Student: The target is a LysR family transcriptional regulator from Streptomyces, possibly just one domain of it: MELRSLRHFSALAETLNFRVAAEHLHLTQPALTRSIAALERELGVQLFDRDKRHVALTADGAELLERAGEVLADAERLPPPPRG

The starting nanobody, numbered sequentially along its chain, is: QVQLQESGGGLVQAGGSLRLSCAASERTDDIDAMGWFRQGPGKEREFAAAIYLRDGDTYYADSVKGRFTISRDNDKNTVYLQMNSLKPDDTAVYYCAAYLMATEDSLYSPENVAYWGQGTQVTVSS

This is the structural model for those sequences.
């Protein structure tokens, strides 16, 4: 699981709107949807409820959001990785 | 990753019919909708039809309503586009589309498609 996937997840979880989250992340909507789907598959749980009218967080998604907030805050305090 | 395999394209006379198929390479619960876009010569890719896999609701462009019917199989991995009363203007490459986590109003725009097929040519001769 990569920090990027957690950033994508957190942006969608906070906005509950694919267009808005994708704009904040400077991604296309399909790139965001692929990232979220891959994360759900890796974790073996659904993080968002699939309603054709609304995007909503599942109970598993709400739990991940709390944990992800701590991990991402700690990662932002690290220096950037050296260029390769 | 999901790969989409299209089949059923070809050459047909005006007034004829074709049935396109699209199968997803794996069953995934992440795909909310599947559909078809088409791109005619010198034109932009445009929406033709979509089906929401959970409830079977269907959506059509005005230009194909009443002539095209989208449907799905029981396992929801395969969708079909029955194209009747074909016209020369229906000549296009038809692309299967799959949507992840889609809302109804996001189905009409190609920028919301998560996976594309390679396309199948439909040519309608007069």
């Amino acid at each position: 699981m990569e920090l990027r996937s957690l950033r994508h997840f957190s942006a969608l979880a906070e906005t509950l709107n694919f267009r808005v989250a994708a704009e904040h992340l400077h991604l296309t909507q399909p790139a965001l949807t692929r990232s979220i789907a891959a994360l759900e598959r890796e974790l073996g749980v659904q993080l968002f409820d699939r309603d054709k009218r609304h995007v909503a967080l599942t109970a598993d998604g709400a739990e991940l959001l709390e944990r992800a907030g701590e991990v991402l805050a700690d990662a932002e305090r690290l220096p950037p990785p050296p260029r390769g | 990753q999901v790969q989409l395999q299209e089949s059923g394209g070809g050459l047909v006379q005006a007034g004829g019919s074709l049935r396109l198929s699209c199968a997803a390479s794996e069953r995934t619960d992440d795909i909310d909708a599947m559909g078809w876009f088409r791109q005619g010569p010198g034109k932009e890719r445009e929406f033709a039809a979509a089906i929401y896999l959970r409830d079977g609701d269907t959506y059509y462009a005005d230009s194909v309503k009443g002539r095209f019917t989208i449907s799905r199989d029981n396992d929801k991995n395969t969708v079909y586009l029955q194209m009747n009363s074909l016209k020369p203007d229906d000549t296009a490459v038809y692309y299967c589309a799959a949507y992840l986590m889609a809302t109804e109003d996001s189905l009409y725009s190609p920028e919301n498609v998560a996976y594309w097929g390679q396309g199948t040519q439909v040519t309608v001769s007069s």

Every structure and outcome here comes from computation, with nothing measured in a laboratory.

The binder's Tyr52, in CDR2, rests against the target's Lys52. What does Y52I do?

Tutor: The calculation disfavors it, and no reliable binding arrangement emerges. A flat ring probably supports the lysine's long side chain better than a short, branched isoleucine can.

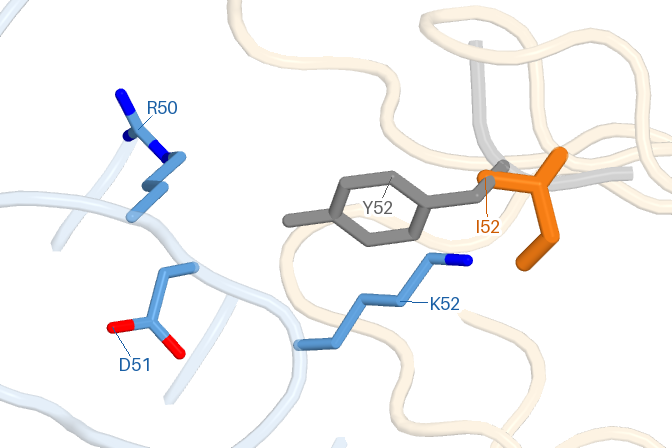
Y52I beside target Arg50, Asp51 and Lys52, with the old side chain gray, the new one orange and target residues blue. Only one of the repeated predictions is pictured each time, with dashes for its possible hydrogen bonds; the text goes by what most predictions agree on, which may be fewer bonds.

Student: What about D29S+D32G in CDR1? Binder Asp29 has no consistent partner, while Asp32 lies against target Arg50 in a salt bridge.

Tutor: The predicted effect is negative, and the binder's placement becomes uncertain. Losing the salt bridge is a plausible cause, though the replacements are not separated.

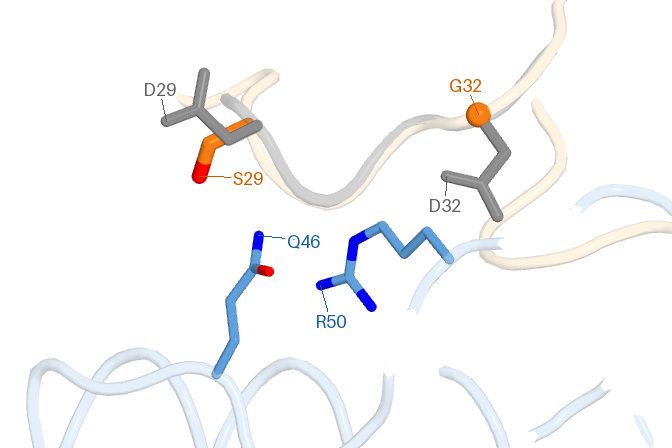
D29S+D32G, superimposed on the earlier design's pose, with target Gln46 and Arg50.

Student: In CDR3, binder Met101 touches target Phe18, Ile36, Ala37 and Arg50. How does M101Y fare?

Tutor: It is more likely to bind, by the model, and becomes the best design so far. Tyrosine keeps those contacts, adds target Thr33 and Glu40, and hydrogen-bonds to Glu40 and the Ala37 backbone. The backbones of binder Asp30 and Leu100 also gain hydrogen bonds to target Arg50. A ring with a hydroxyl seems to suit this partly hydrophobic, partly polar site.

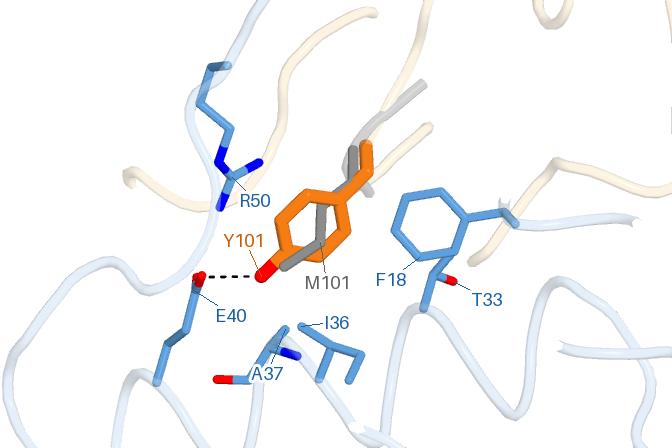
M101Y among target Phe18, Thr33, Ile36, Ala37, Glu40 and Arg50.

Student: Binder Asp30 now forms salt bridges with target Arg41 and Arg50, and Leu100 sits against target Thr33 and Arg34. What happens with D30S+L100F?

Tutor: The predicted effect is about neutral, so neither is kept. Serine only grazes target Ala37 and Arg50, while phenylalanine extends to Ala37. Both backbone hydrogen bonds to Arg50 disappear. Added surface might offset the lost polar contacts, or neither may matter much.

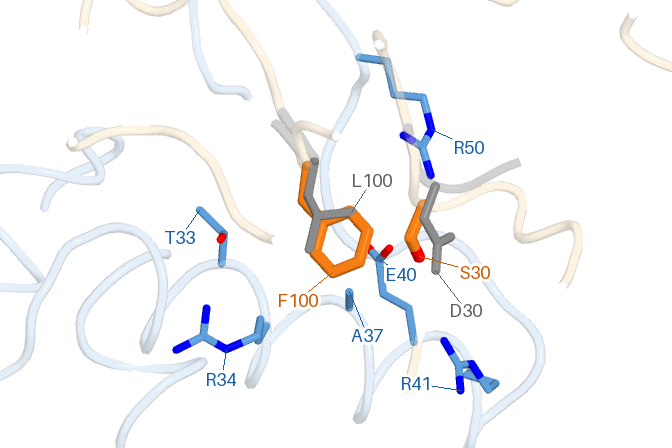
D30S+L100F with target Thr33, Arg34, Ala37, Glu40, Arg41 and Arg50.

Student: And Y52R+Y101F? Binder Tyr52 contacts target Lys52, and Tyr101 bonds to target Glu40 and Ala37.

Tutor: This variant is disfavored by the calculation, which cannot place it with confidence. Arginine brings a positive charge near the lysine, and phenylalanine lacks the hydrogen-bonding hydroxyl. Either could be responsible.

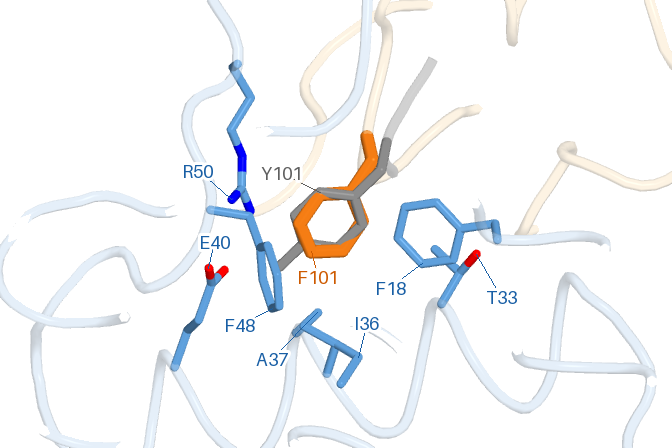
Y101F with target Phe18, Thr33, Ile36, Ala37, Glu40, Phe48 and Arg50.

Student: D55T+Y101H changes that same Tyr101 along with binder Asp55, which has a salt bridge to target Lys52. What is predicted?

Tutor: It is far less likely to bind, by the model, and has no dependable pose. Threonine cannot pair with the lysine's charge, and histidine offers a smaller ring, but this variant alone cannot apportion the loss.

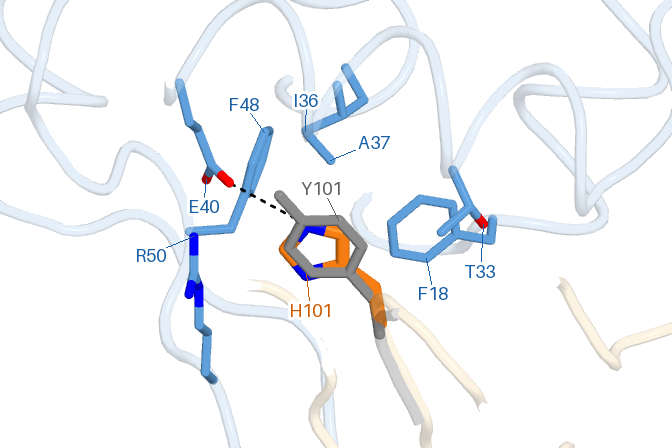
Y101H with target Phe18, Thr33, Ile36, Ala37, Glu40, Phe48 and Arg50.

Student: Binder Arg54, in CDR2, lies against target Arg50. What comes of R54S?

Tutor: The predicted effect is strongly negative, with no convincing docked structure. Although both are positive, arginines can stack, and in the starting design this one also hydrogen-bonds to the target's Arg50 backbone. Serine is presumably too short for either role.

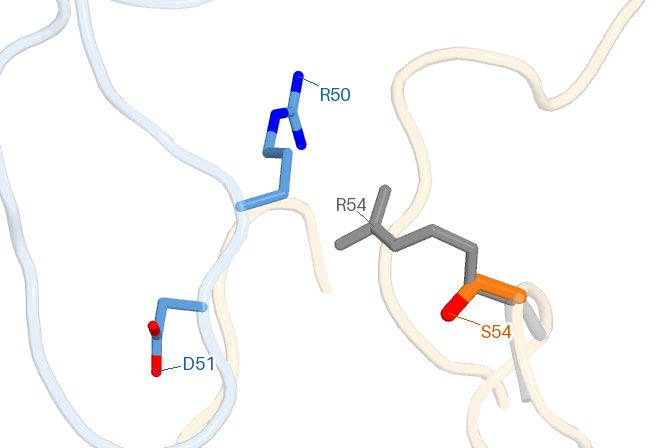
R54S, overlaid on the earlier design's pose, with target Arg50 and Asp51.

Student: How about D29E+L100F? Binder Asp29 just brushes target Arg50, and Leu100 meets target Thr33 and Arg34, with a backbone hydrogen bond to Arg50.

Tutor: The calculation has no real preference, and the pair is set aside. Glutamate remains marginal, while phenylalanine again adds target Ala37 and loses the backbone bond. The extra contact brings no evident benefit.

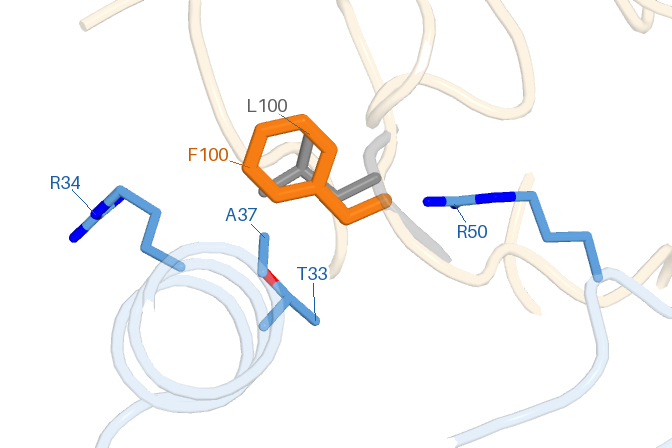
L100F with target Thr33, Arg34, Ala37 and Arg50.

Student: Binder Glu111, in CDR3, makes only slight contact with target Gln29 and Pro30. Does E111M matter?

Tutor: It is about as likely to bind, by the model, and is not kept. Methionine stays just as peripheral, although binder Asn112 gains a hydrogen bond to target Gln29. The charge at this position seems dispensable.

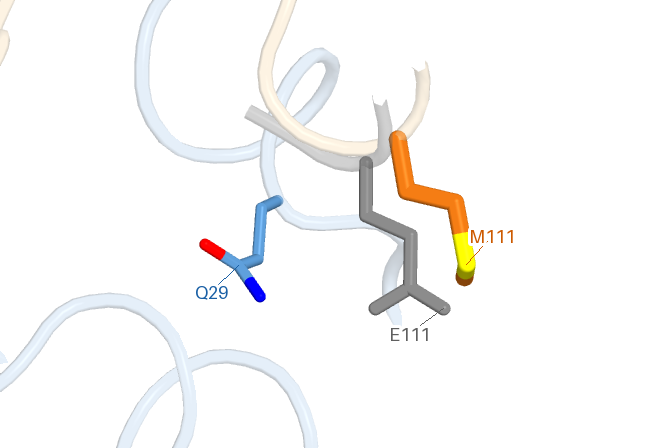
E111M near target Gln29.

Student: Binder Glu104 leans on target Lys52, and their backbones share a hydrogen bond. What does E104G do?

Tutor: The calculation disfavors it, and the pose becomes unreliable. Glycine could still make a backbone bond, so the likelier causes are the missing side chain and a looser CDR3.

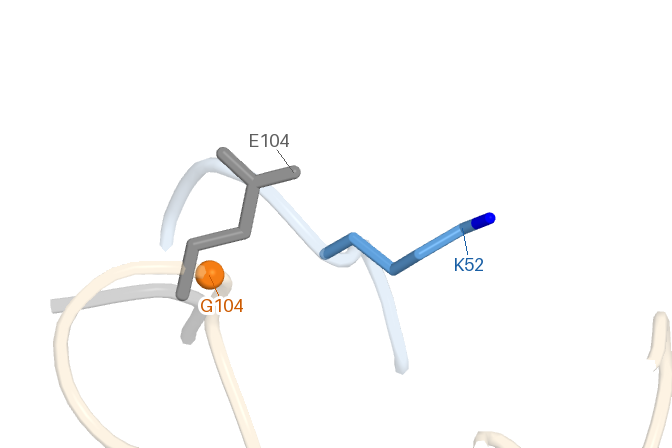
E104G beside target Lys52.

Student: What about Y101H by itself, replacing the tyrosine that spans target Phe18, Thr33, Ile36, Ala37, Glu40 and Arg50?

Tutor: The predicted effect is roughly neutral, and tyrosine stays. Histidine retains only the target Phe18 contact and a hydrogen bond to Glu40. Binder Asp29 gains a backbone bond to target Arg50, while binder Arg54 loses its contact there. A polar ring reaching Glu40 may be enough, which suggests that the earlier loss with D55T+Y101H came from D55T or from the combination.

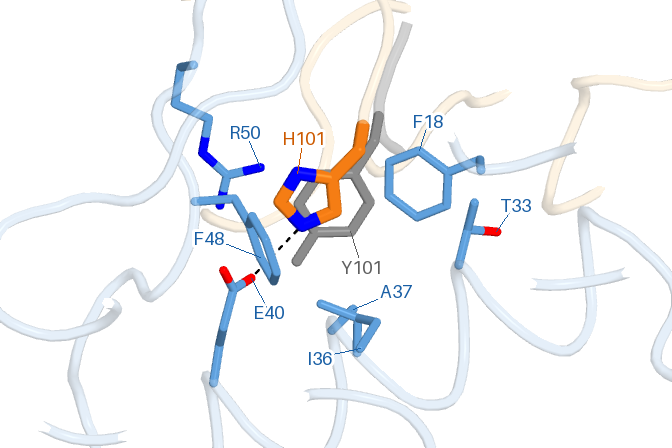
Y101H with target Phe18, Thr33, Ile36, Ala37, Glu40, Phe48 and Arg50.

Student: Next is D30E+P110R. Binder Asp30 pairs with target Arg41 and Arg50, while Pro110 in CDR3 has no regular contact.

Tutor: The pair is favored by the calculation and becomes the best design so far. Glu30 keeps the Arg41 salt bridge and its backbone bond to Arg50, but not the Arg50 salt bridge. Binder Arg110 finds no steady partner. Binder Arg27 settles against target Arg41 despite their like charges, and binder Asn112 bonds to target Gln29. The longer acid may fit better, but neither replacement can be credited alone.

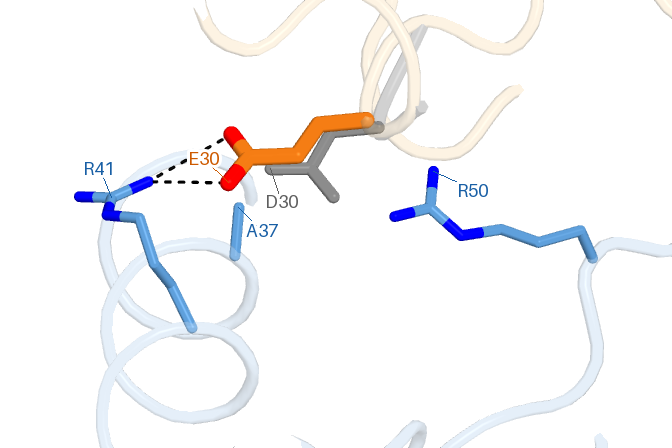
D30E with target Ala37, Arg41 and Arg50.

Student: With binder Asn112 hydrogen-bonded to target Gln29, and Glu111 skimming target Gln29 and Pro30, how does E111D+N112F do?

Tutor: It is more likely to bind, by the model, and both replacements are carried forward. Asp111 remains peripheral, while Phe112 nestles against target Phe18, Gln29 and Thr33. Covering that aromatic patch plausibly outweighs the lost hydrogen bond, though the phenylalanine is not tested separately.

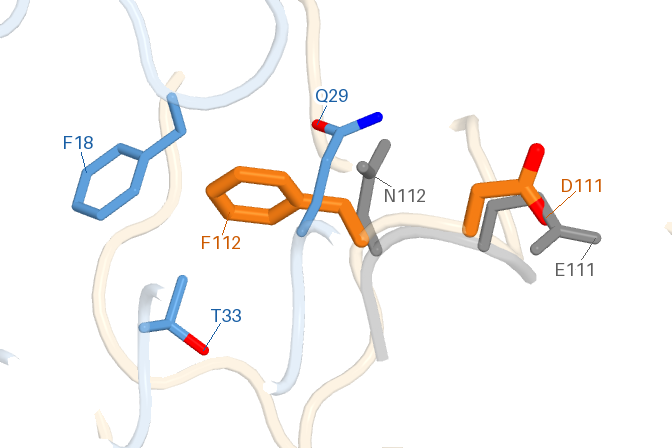
E111D+N112F with target Phe18, Gln29 and Thr33.

Student: Binder Val113 has only a glancing contact with target Pro30. What about V113P?

Tutor: The calculation strongly favors it, making it the best design so far. Proline hardly touches the target either. Binder Glu30 now also lies against target Arg41, and binder Leu100 loses its backbone bond to target Arg50. These contacts do not explain so large a gain; proline may hold CDR3 in a suitable shape.

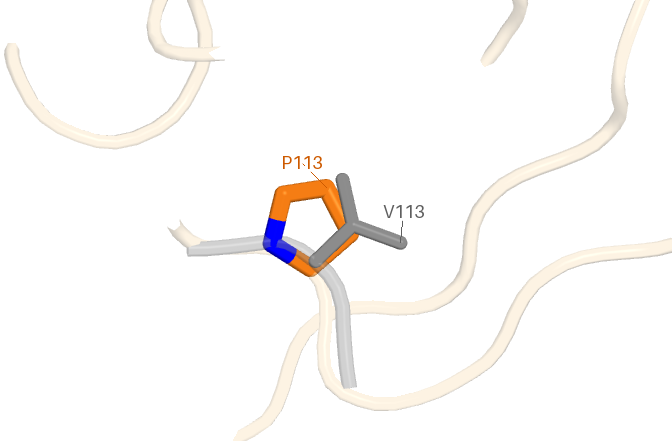
V113P, with no target residue near enough to be drawn.

Student: Binder Arg27 sits against the like-charged target Arg41, and binder Tyr115 against target Arg34. What follows from R27A+Y115H?

Tutor: The predicted effect is strongly negative. Alanine has no lasting contact, and histidine scarcely reaches Arg34. Binder Asp57 gains contact with target Lys52, but binder Glu30 loses its close fit against target Arg41 and its backbone bond to Arg50, and binder Asp32 loses its salt bridge. One or both large side chains probably help seat the binder on the target's arginines.

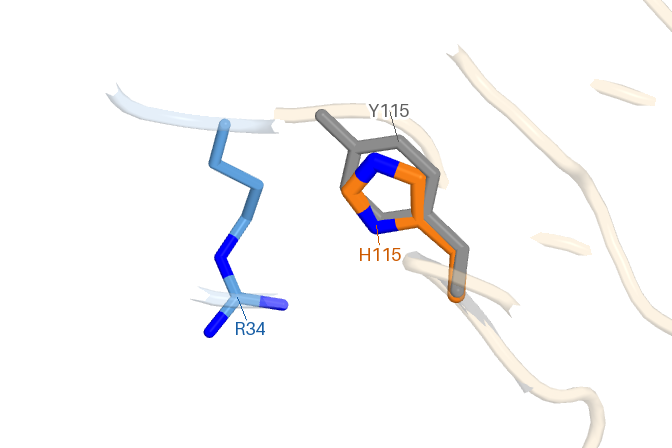
Y115H beside target Arg34.

Student: And L100F alone, where binder Leu100 still touches target Thr33 and Arg34?

Tutor: It is less likely to bind, by the model. The ring adds target Ala37 as before, but binder Arg54 loses the hydrogen bond it now makes to the target's Arg50 backbone. The bulk may shift the binder, a cost that was either absent or masked in the earlier paired variants.

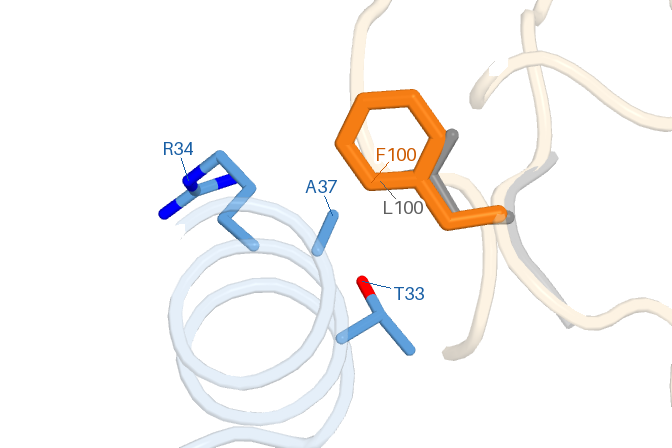
L100F with target Thr33, Arg34 and Ala37.

Student: Binder Pro113 only brushes target Pro30. What does P113Q do?

Tutor: It is disfavored by the calculation. Glutamine makes the same faint contact, but target Arg50 loses its hydrogen bonds with binder Glu30 and Arg54 and its salt bridge with Asp32, regaining only the Leu100 backbone bond. Such distant changes fit the idea that proline acts through loop shape.

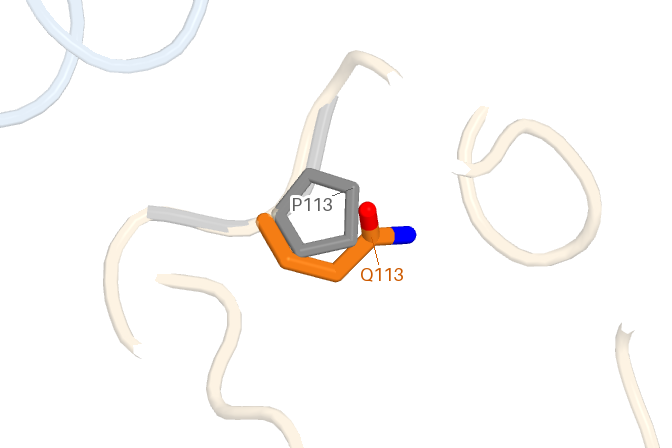
P113Q, with no target residue close enough to appear.

Student: What about T103H+F112L? Binder Thr103 lies along target Lys52, Arg53 and His54, and Phe112 covers target Phe18, Gln29 and Thr33.

Tutor: That variant is much less likely to bind, by the model. Histidine contacts target His54 and Val55 instead, and leucine keeps only Gln29. Binder Glu104 trades its side-chain contact with target Lys52 for a salt bridge to Arg53, and binder Glu30 fits less closely against target Arg41. Uncovering target Phe18, disturbing the fit along the target's loop, or both could explain it.

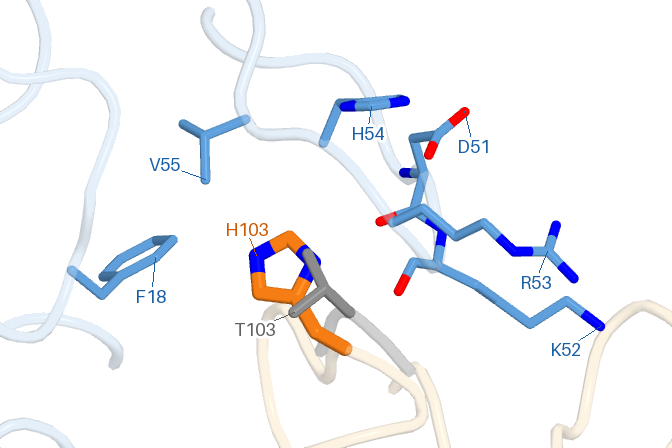
T103H with target Phe18, Asp51, Lys52, Arg53, His54 and Val55.

Student: Which design comes out best overall?

Tutor: The one carrying D30E+M101Y+P110R+E111D+N112F+V113P. It has a confidently modelled interface and is predicted to be far more likely to bind than the start: QVQLQESGGGLVQAGGSLRLSCAASERTDEIDAMGWFRQGPGKEREFAAAIYLRDGDTYYADSVKGRFTISRDNDKNTVYLQMNSLKPDDTAVYYCAAYLYATEDSLYSRDFPAYWGQGTQVTVSS

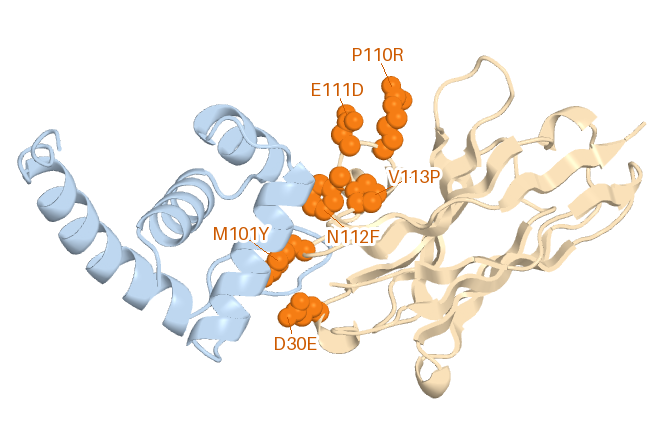
The whole final complex, with the target pale blue, the binder pale orange and side chains that differ from the start as orange spheres.

Student: What does this target want from a binder?

Tutor: On its helices, the predictions favor a hydrogen-bonding ring at binder position 101, reaching target Phe18 and Glu40, and probably phenylalanine at 112, also against Phe18. They prefer leucine at 100 and proline at 113, which seems to shape CDR3 while making little contact.

Around the target's positive residues, they favor keeping binder acids: Glu30 for target Arg41, Asp32 for Arg50, and Asp55 and Glu104 for Lys52. Binder Asp57 also pairs with Lys52 but is never varied. Binder Tyr52 and Arg54 are favored along that same target loop, and paired replacements tentatively support keeping Arg27, Thr103 and Tyr115.

The predictions argue against shortening the side chains at binder positions 52, 54 and 104, adding bulk at 100 and possibly 103, or assuming that neighboring arginines must be a flaw.